# Recognizing a strand surface on a penicillinase repressor

Exposed β-strands pose a mixed chemical problem: greasy side chains, charges and open backbone groups lie side by side, and a partner must compensate each for the water it displaces. Here a nanobody faces such a surface on the penicillinase repressor from Oscillospiraceae.

Target sequence: MFPTVRKRYVMMTKSEKQIMDLLWSVDEPLSCTEIIQMSGDKTWKDSYVHSLIKSLMKKDLVEVVSFELVSRSYARKFVPKLSKESYYLREYLNENPDNSFIKLFTAYTEQCDHADEIKAIEGVIAQWKADRS

Starting nanobody: QVQLQESGGGLVQPGGSLRLSCAASGSISSFELNGWYRQAPGKQRELVAAINSSGRAQYADSVKGRFTISRDNAKNTVYLQMNSLKPEDTAVYYCTALKYGEDGLYWGQGTQVTVSS

Computed backbone of the complex, before any changes:
């Protein structure tokens, strides 16, 4: 079975990327109100937050995971569906059919100036193998 | 209209376990979120756990590692497995649901959990 290289991908707008950067930077789900309050130098008006979130959900980048009680109402709370690393890996793989994780990892090892990072990667590989034994 | 019915509450000793069930009258596929809230006497309702349609769960810090929320689509039921129960877990536990496109929560009537020796 061969992996299928995607020829179509869903690109984020600049405003959507600002929201994703915020969501990736926090270790907790956020409501639309919290996204507004925690965003600095926004490229988008507060009134657009719900449509931006809806667009990100259509792009499979954001999901609802909980809700909070706010006065007499309820607010959905959102998280990234992909880690930042998974998103950028997906973007890399979708950019060109010849792209692969092996090529990316090889480039990384050529730029590694510190043996501790290689040793850490060995640990990741060892843990991956142990989880599957 | 959605109706939610909790079951499985009761009296249990510290360190014990209970499994709460929440049966839904509508298809569970229409729910964007399912969850459990609890309310101890004199306190506000607090989120215990929530689970979305993809199976991703969130937990209150006070219950992480002890409680597990799950959905069974075939039985149209949401569960809360409660292990290592403590006296501070004593509360009325409410099943909740949020349907796609709606802003309000549906609530069950609640089931009492009492952790006492």
């Amino acid at each position: 079975m061969f992996p299928t290289v995607r020829k179509r991908y869903v690109m984020m707008t600049k405003s959507e990327k600002q929201i994703m950067d915020l969501l990736w930077s926090v270790d907790e789900p956020l409501s639309c109100t919290e996204i507004i309050q925690m965003s600095g130098d926004k490229t988008w008006k507060d009134s657009y937050v719900h449509s931006l979130i809806k667009s990100l959900m259509k792009k499979d980048l954001v999901e609802v995971v909980s809700f909070e009680l706010v006065s007499r109402s309820y607010a959905r709370k959102f998280v990234p569906k992909l880690s930042k690393e998974s998103y950028y890996l997906r973007e890399y793989l979708n950019e060109n059919p010849d792209n692969s994780f092996i090529k990316l990892f090889t480039a990384y090892t050529e730029q590694c100036d510190h043996a501790d990072e290689i040793k850490a990667i060995e640990g990741v590989i060892a843990q991956w193998k142990a989880d599957r034994s | 209209q959605v109706q939610l019915q909790e079951s499985g509450g009761g009296l249990v000793q510290p360190g014990g376990s209970l499994r709460l069930s929440c049966a839904a009258s509508g298809s569970i596929s229409s729910f964007e979120l399912n969850g459990w809230y609890r309310q101890a006497p004199g306190k506000q309702r607090e989120l215990v756990a929530a689970i979305n349609s993809s199976g991703r769960a969130q937990y209150a810090d006070s219950v992480k590692g002890r409680f597990t929320i799950s959905r069974d689509n075939a039985k149209n039921t949401v569960y809360l497995q409660m292990n290592s129960l403590k006296p501070e877990d004593t509360a009325v536990y409410y099943c909740t649901a949020l349907k796609y496109g709606e802003d309000g929560l549906y609530w069950g009537q609640g089931t009492q959990v009492t952790v006492s020796s």

Numbering runs sequentially along each chain and follows no antibody scheme. All structures and effects described are computed predictions and may not reflect real binding.

At the outset, the binder's CDR2 loop surrounds target Glu63, while CDR1 lies across target Val64 to Phe67 and pairs with target Arg76. CDR3 and the framework meet the target's Phe67, Leu69 and Tyr74. Each variant is built on, and compared with, the best design so far, called the working design.

## Leu105Pro

Under Leu105Pro, predicted affinity for the target goes up. This CDR3 position rests against target Phe67 and Tyr74 with either side chain. The gains lie elsewhere: binder Thr96 and Trp107 reach Phe67, and binder Arg45 meets target Leu69. Proline's restricted backbone may settle the surrounding structure against this hydrophobic patch. The mutation is carried forward.

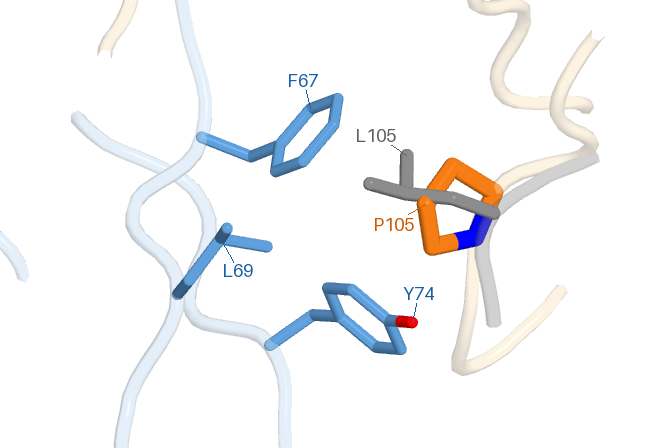
Leu105Pro beside target Phe67, Leu69 and Tyr74, with the old side chain gray, the new one orange and target residues blue. Each close-up shows one of several predicted models, with close polar atoms joined by dashes; the discussion ignores those that don't recur across predictions.

## Leu33Ala, Tyr100Thr and Gly104Ile

Under Leu33Ala, Tyr100Thr and Gly104Ile, the binder's computed affinity hardly moves. In CDR1, alanine gives up leucine's packing against target Val65, Ser66 and Phe67, while the two CDR3 positions remain peripheral. Binder Arg56 loses its salt bridge to target Glu63, but binder Asp103 gains one to target Arg76, so losses and gains may cancel. The working design stands.

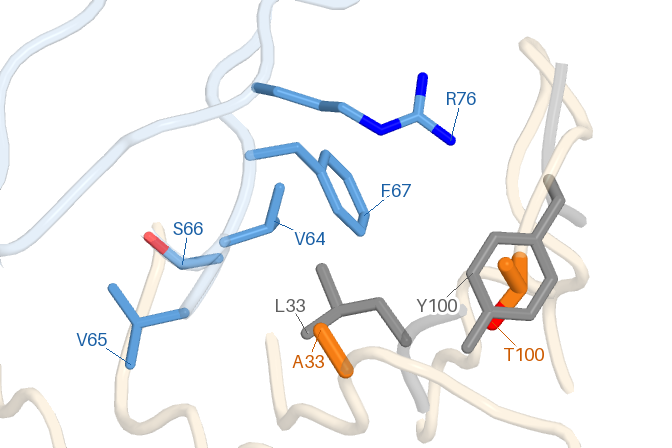
Leu33Ala and Tyr100Thr with target Val64 to Phe67 and Arg76.

## Gln58His

In the modelled complex, the Gln58His variant binds about as favorably as the working design. Histidine preserves this CDR2 position's contact with target Val65 and adds target Pro29. The extra contact brings no evident advantage, and glutamine stays.

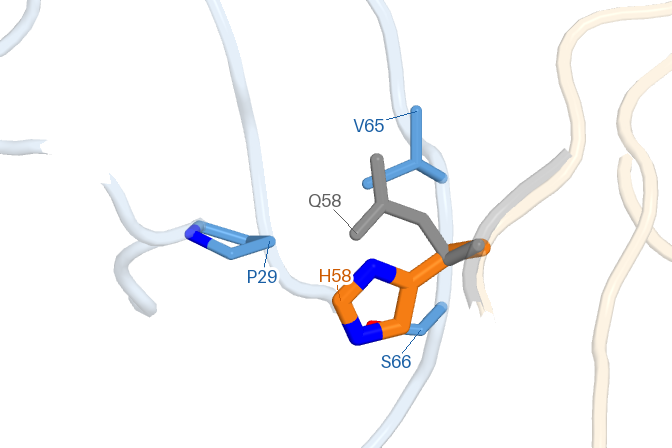
Gln58His near target Pro29, Val65 and Ser66.

## Leu98Asp

For the Leu98Asp variant, binding is predicted to deteriorate. In CDR3, packing against target Arg76 gives way to a salt bridge with it. However, binder Glu32 loses its own bridge to Arg76 and its contact with target Val64. The new carboxylate may simply displace an existing partner at the cost of nonpolar surface, and fresh contacts from binder Tyr100 do not compensate. Leucine is retained.

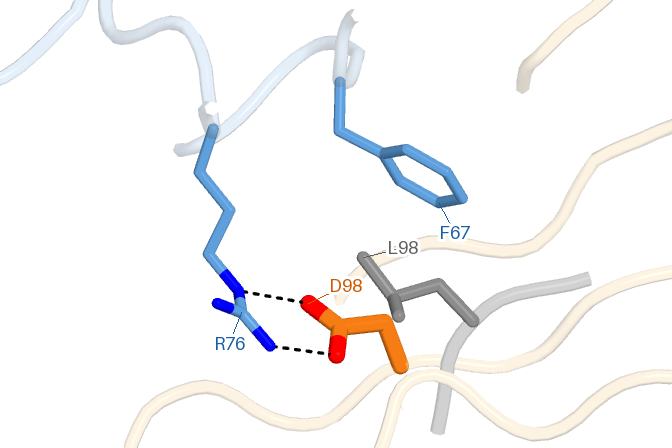
Leu98Asp with target Phe67 and Arg76.

## Lys99Gln

Under Lys99Gln, expected affinity holds roughly steady. This CDR3 residue hydrogen-bonds to target Arg76 through its backbone, which glutamine supplies just as lysine does. The mutation is not adopted.

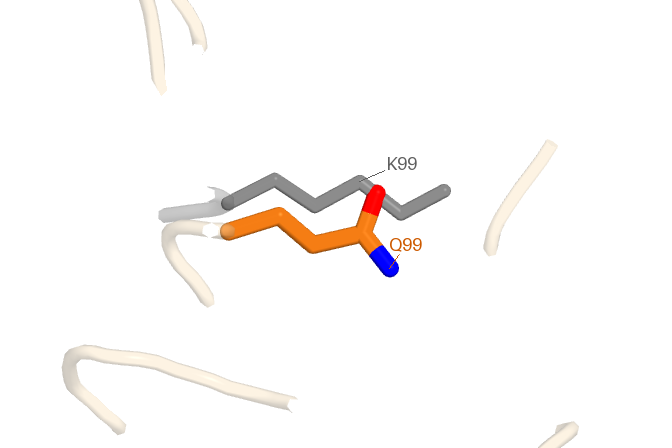
Lys99Gln, with no target residue close enough to be drawn.

## Arg56Glu, Tyr100Leu and Gly104Thr

Under Arg56Glu, Tyr100Leu and Gly104Thr, the binder's predicted affinity moves downward. Arg56 in CDR2 forms a salt bridge with target Glu63, lies against target Val65 and Val79, and hydrogen-bonds to the backbone of target Pro80. Glutamate keeps only the Val65 contact and brings a like charge near Glu63. Repulsion is a plausible cause, though the peripheral CDR3 mutations may contribute, and binder Lys99 also loses its bond to target Arg76. None is kept.

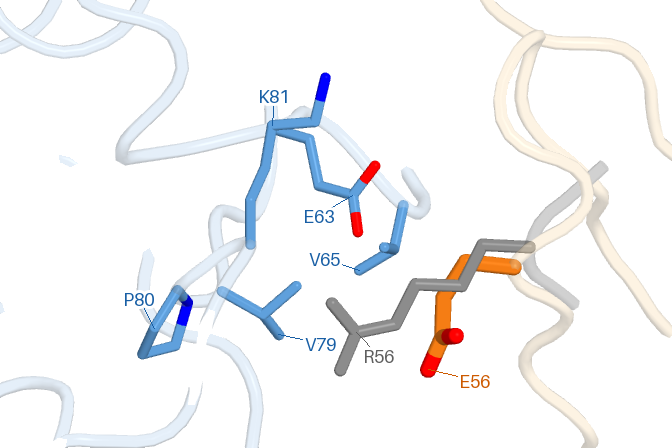
Arg56Glu among target Glu63, Val65, Val79 and Pro80.

## Ser29Leu, Leu33Val and Lys99Gly

In the modelled complex, the variant with Ser29Leu, Leu33Val and Lys99Gly binds more favorably than the working design. Position 29 in CDR1 makes no lasting target contact in either form. Val33 keeps target Val65 and Ser66 but releases Phe67, while binder Leu98 now reaches target Phe67 and Tyr74. Gly99 retains the backbone bond to target Arg76, and binder Gly101 takes over another from Glu102.

A smaller residue at 33 and a more pliable one at 99 may let CDR3 settle closer, but no single mutation can be credited. All three enter the working design.

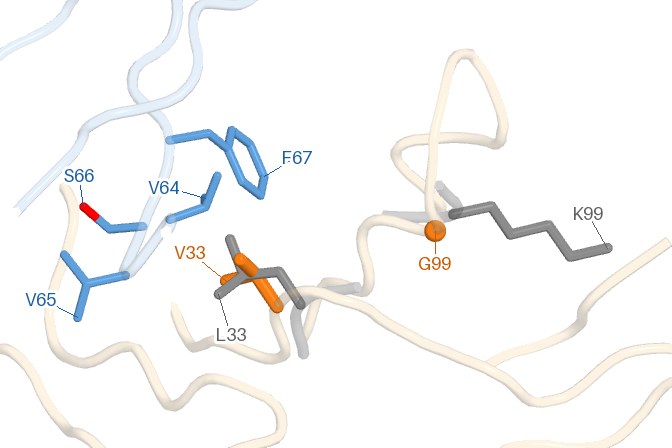
Leu33Val and Lys99Gly with target Val64, Val65, Ser66 and Phe67.

## Asn52Ile, Gln58Trp and Glu102Ile

For the variant with Asn52Ile, Gln58Trp and Glu102Ile, predicted binding deteriorates sharply. No reliable arrangement of the complex emerges, so its contacts are unknown. In the working design, Asn52 of CDR2 hydrogen-bonds to target Glu63 and the backbone of target Val64, which an isoleucine side chain cannot do. Tryptophan might also crowd target Pro29 and Val65, whereas Glu102 has only a glancing contact with target Tyr74 to lose. The variant is set aside.

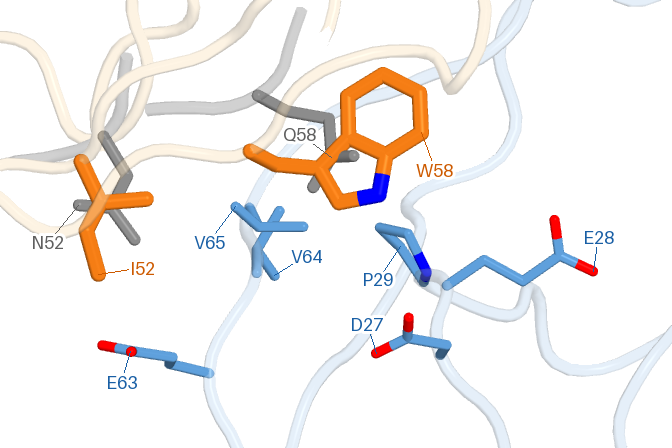
Asn52Ile and Gln58Trp with target Pro29, Glu63, Val64 and Val65.

## Glu32Ser, Arg56Asp and Gly99Arg

Under Glu32Ser, Arg56Asp and Gly99Arg, computed affinity goes down steeply. Serine in CDR1 forfeits the salt bridge to target Arg76, and the backbone bonds from binder positions 99 and 101 to that arginine also vanish. Aspartate replaces the bridge to target Glu63 with a like charge. Disturbing both charged sites together may explain the size of the loss. The working design is unchanged.

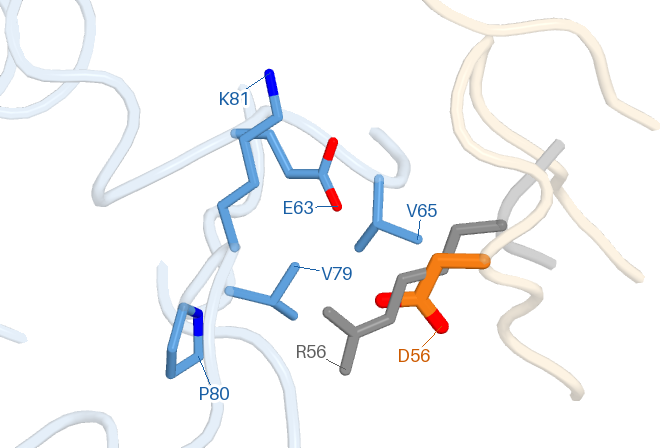
Arg56Asp with target Glu63, Val65, Val79 and Pro80.

## Ala50Gly, Ile51Pro and Tyr100Leu

Under Ala50Gly, Ile51Pro and Tyr100Leu, the binder's expected affinity moves far downward, and its placement becomes uncertain. Beforehand, Ala50 sits against target Ser66, while Ile51 and Tyr100 only graze the target. Adjacent glycine and proline could distort the strand leading to binder Asn52, although the three effects cannot be separated. All are discarded.

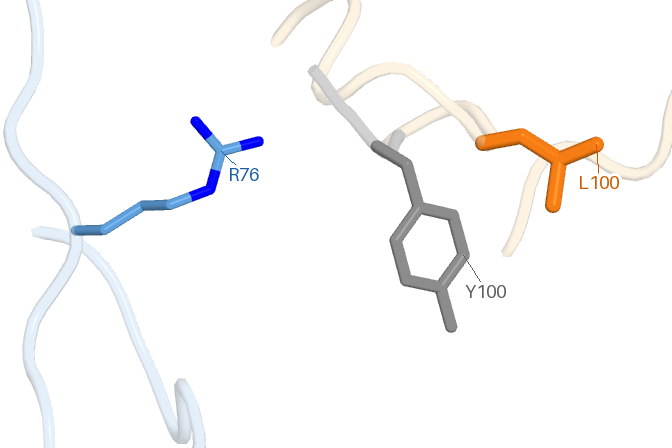
Tyr100Leu near target Arg76, with the variant laid onto the earlier design's pose.

## Ala50Val, Leu98Thr and Gly104Val

In the modelled complex, the variant with Ala50Val, Leu98Thr and Gly104Val binds far less favorably than the working design. The nanobody shifts, taking position 50 from target Ser66 to Phe67 and Tyr74, and binder Tyr37 loses its bond to the Phe67 backbone. Thr98 surrenders leucine's packing against target Phe67, Tyr74 and Arg76, and Val104 finds no stable contact. Added bulk at 50 and reduced reach at 98 may both unseat the binder. The variant is dropped.

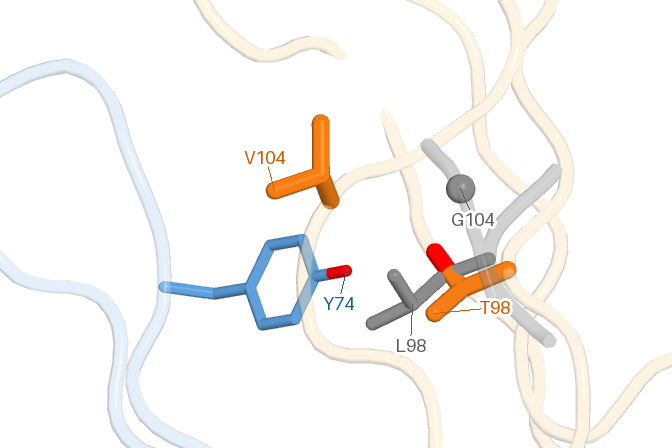
Leu98Thr and Gly104Val near target Tyr74, with the old binder laid onto the new pose.

## Asn52His

For the Asn52His variant, binding is expected to deteriorate greatly. Histidine still hydrogen-bonds to target Glu63 but misses the backbone of target Val64. Elsewhere, binder Glu32 loses its bridge to target Arg76, and binder Val33 and Tyr37 lose some packing. The compact amide apparently satisfies two partners in a geometry the ring cannot copy. Asparagine stays.

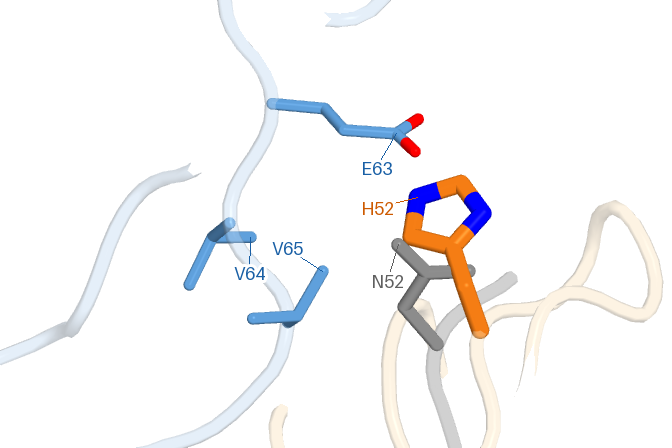
Asn52His beside target Glu63, Val64 and Val65.

## Asn52Tyr, Arg56Lys and Pro105Ser

Under Asn52Tyr, Arg56Lys and Pro105Ser, predicted affinity falls sharply, leaving no dependable structure to inspect. The mutations alter two partners of target Glu63 and remove the proline lying against target Phe67 and Tyr74. Given the histidine result, a large ring at 52 is a reasonable but unproven suspect. None is carried forward.

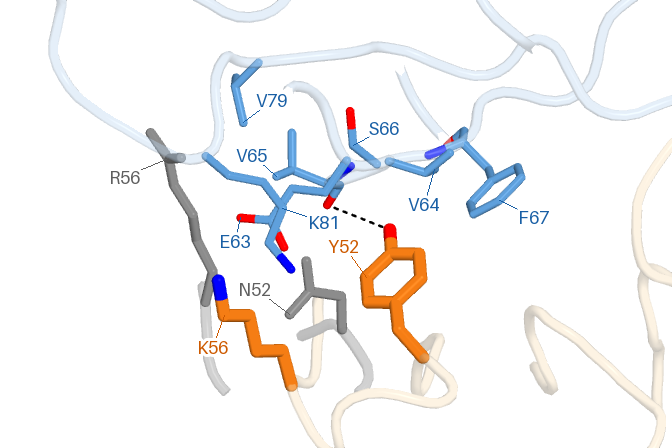
Asn52Tyr and Arg56Lys with target Glu63 to Phe67, Val79 and Lys81.

## Arg56Lys

Under Arg56Lys alone, the binder's computed affinity barely moves. Lysine loses contact with target Val79 but preserves the salt bridge to Glu63, the packing against Val65 and the bond to the Pro80 backbone. A long, positive side chain seems sufficient, which suggests that lysine alone does not explain the previous loss. The working design keeps arginine.

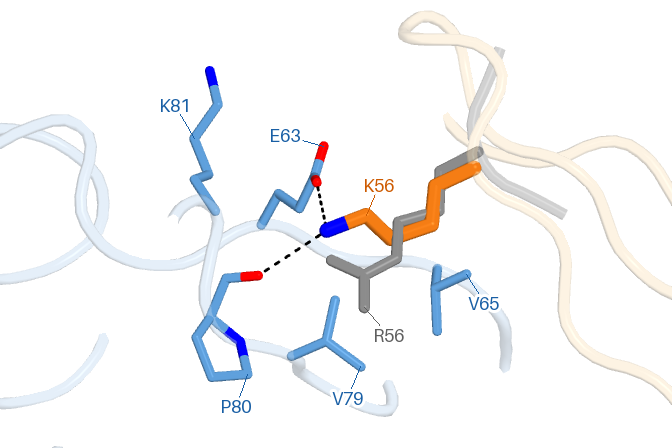
Arg56Lys with target Glu63, Val65, Val79 and Pro80.

## Ile51Arg

In the modelled complex, the Ile51Arg variant binds about as favorably as the working design. Both residues merely brush target Val65, so this CDR2 side chain probably contributes little to recognition. Isoleucine remains.

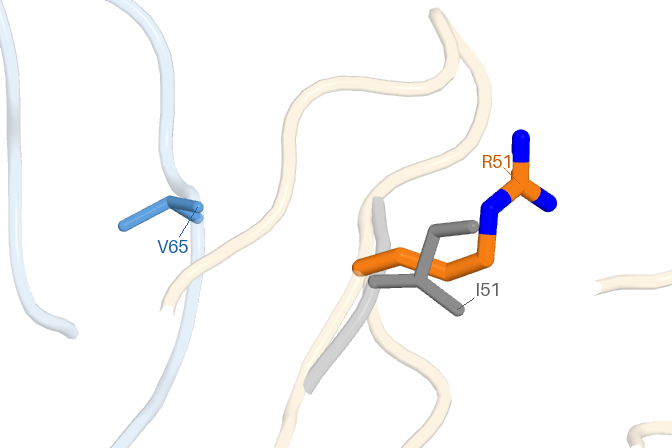
Ile51Arg near target Val65.

## Val33Leu, Gly104Pro and Pro105Leu

For the variant with Val33Leu, Gly104Pro and Pro105Leu, predicted binding deteriorates. Leu33 adds contacts with target Val64 and Phe67, Leu105 still meets target Phe67 and Tyr74, and Pro104 makes no lasting contact. Binder Trp107, however, loses the Phe67 contact that arrived with Pro105. This fits a shaping role for proline at 105, though the other mutations may share responsibility. The working design is retained.

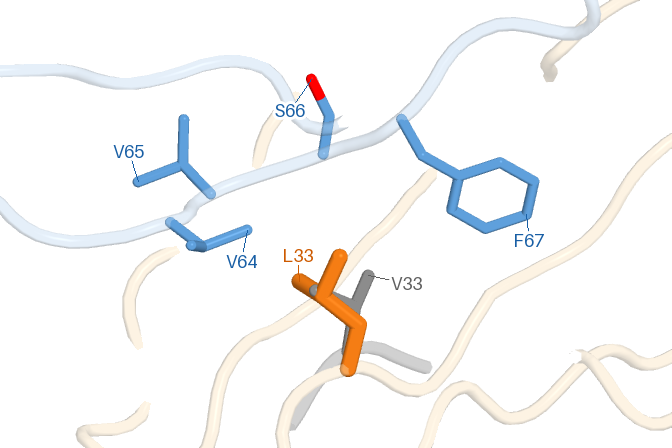
Val33Leu with target Val64, Val65, Ser66 and Phe67.

## Leu98Gln

Under Leu98Gln, expected affinity for the target goes down. Glutamine still lies against target Phe67 and Arg76 but loses Tyr74. As with aspartate, a polar group seems less suited than leucine to this position, perhaps because it must shed water to fit. The mutation is not kept.

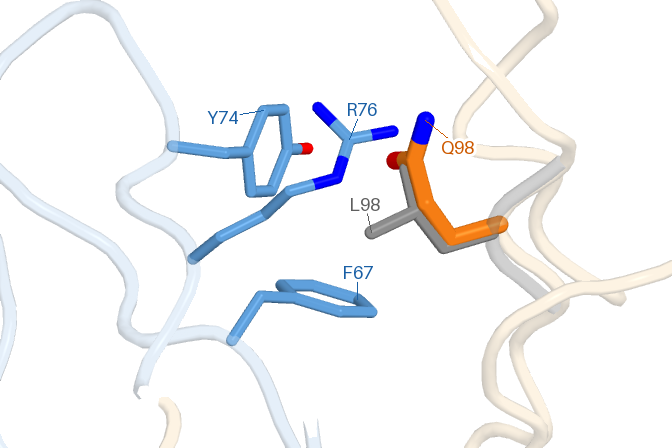
Leu98Gln among target Phe67, Tyr74 and Arg76.

## The resulting design

The best design overall carries Ser29Leu, Leu33Val, Lys99Gly and Leu105Pro. It is predicted to bind far more favorably than the starting nanobody, with moderate confidence in the modelled interface.

Final sequence: QVQLQESGGGLVQPGGSLRLSCAASGSILSFEVNGWYRQAPGKQRELVAAINSSGRAQYADSVKGRFTISRDNAKNTVYLQMNSLKPEDTAVYYCTALGYGEDGPYWGQGTQVTVSS

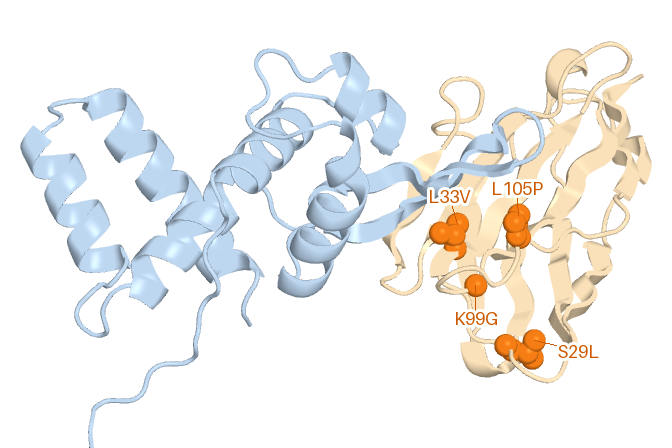
The whole final complex, with the target pale blue, the binder pale orange and side chains that differ from the start as orange spheres.

## What this target asks of a binder

Around target Glu63, the predictions favor asparagine at binder position 52, where it also reaches the target backbone, and arginine or lysine at 56. Target Arg76 is served by binder Glu32 and the CDR3 backbone. For the hydrophobic patch of target Phe67, Leu69 and Tyr74, they favor binder Leu98 and Pro105, supported by framework Tyr37 and Trp107. Binder Val33 and Gly99 are favored as part of a combination, and positions 51 and 58 each tolerate a substitution.

The predictions argue against a ring at 52 or a polar residue at 98. Less directly, since the evidence comes from combined mutations, they also disfavor an acid at 56, removal of the acid at 32, replacement of Ala50 and proline at 51.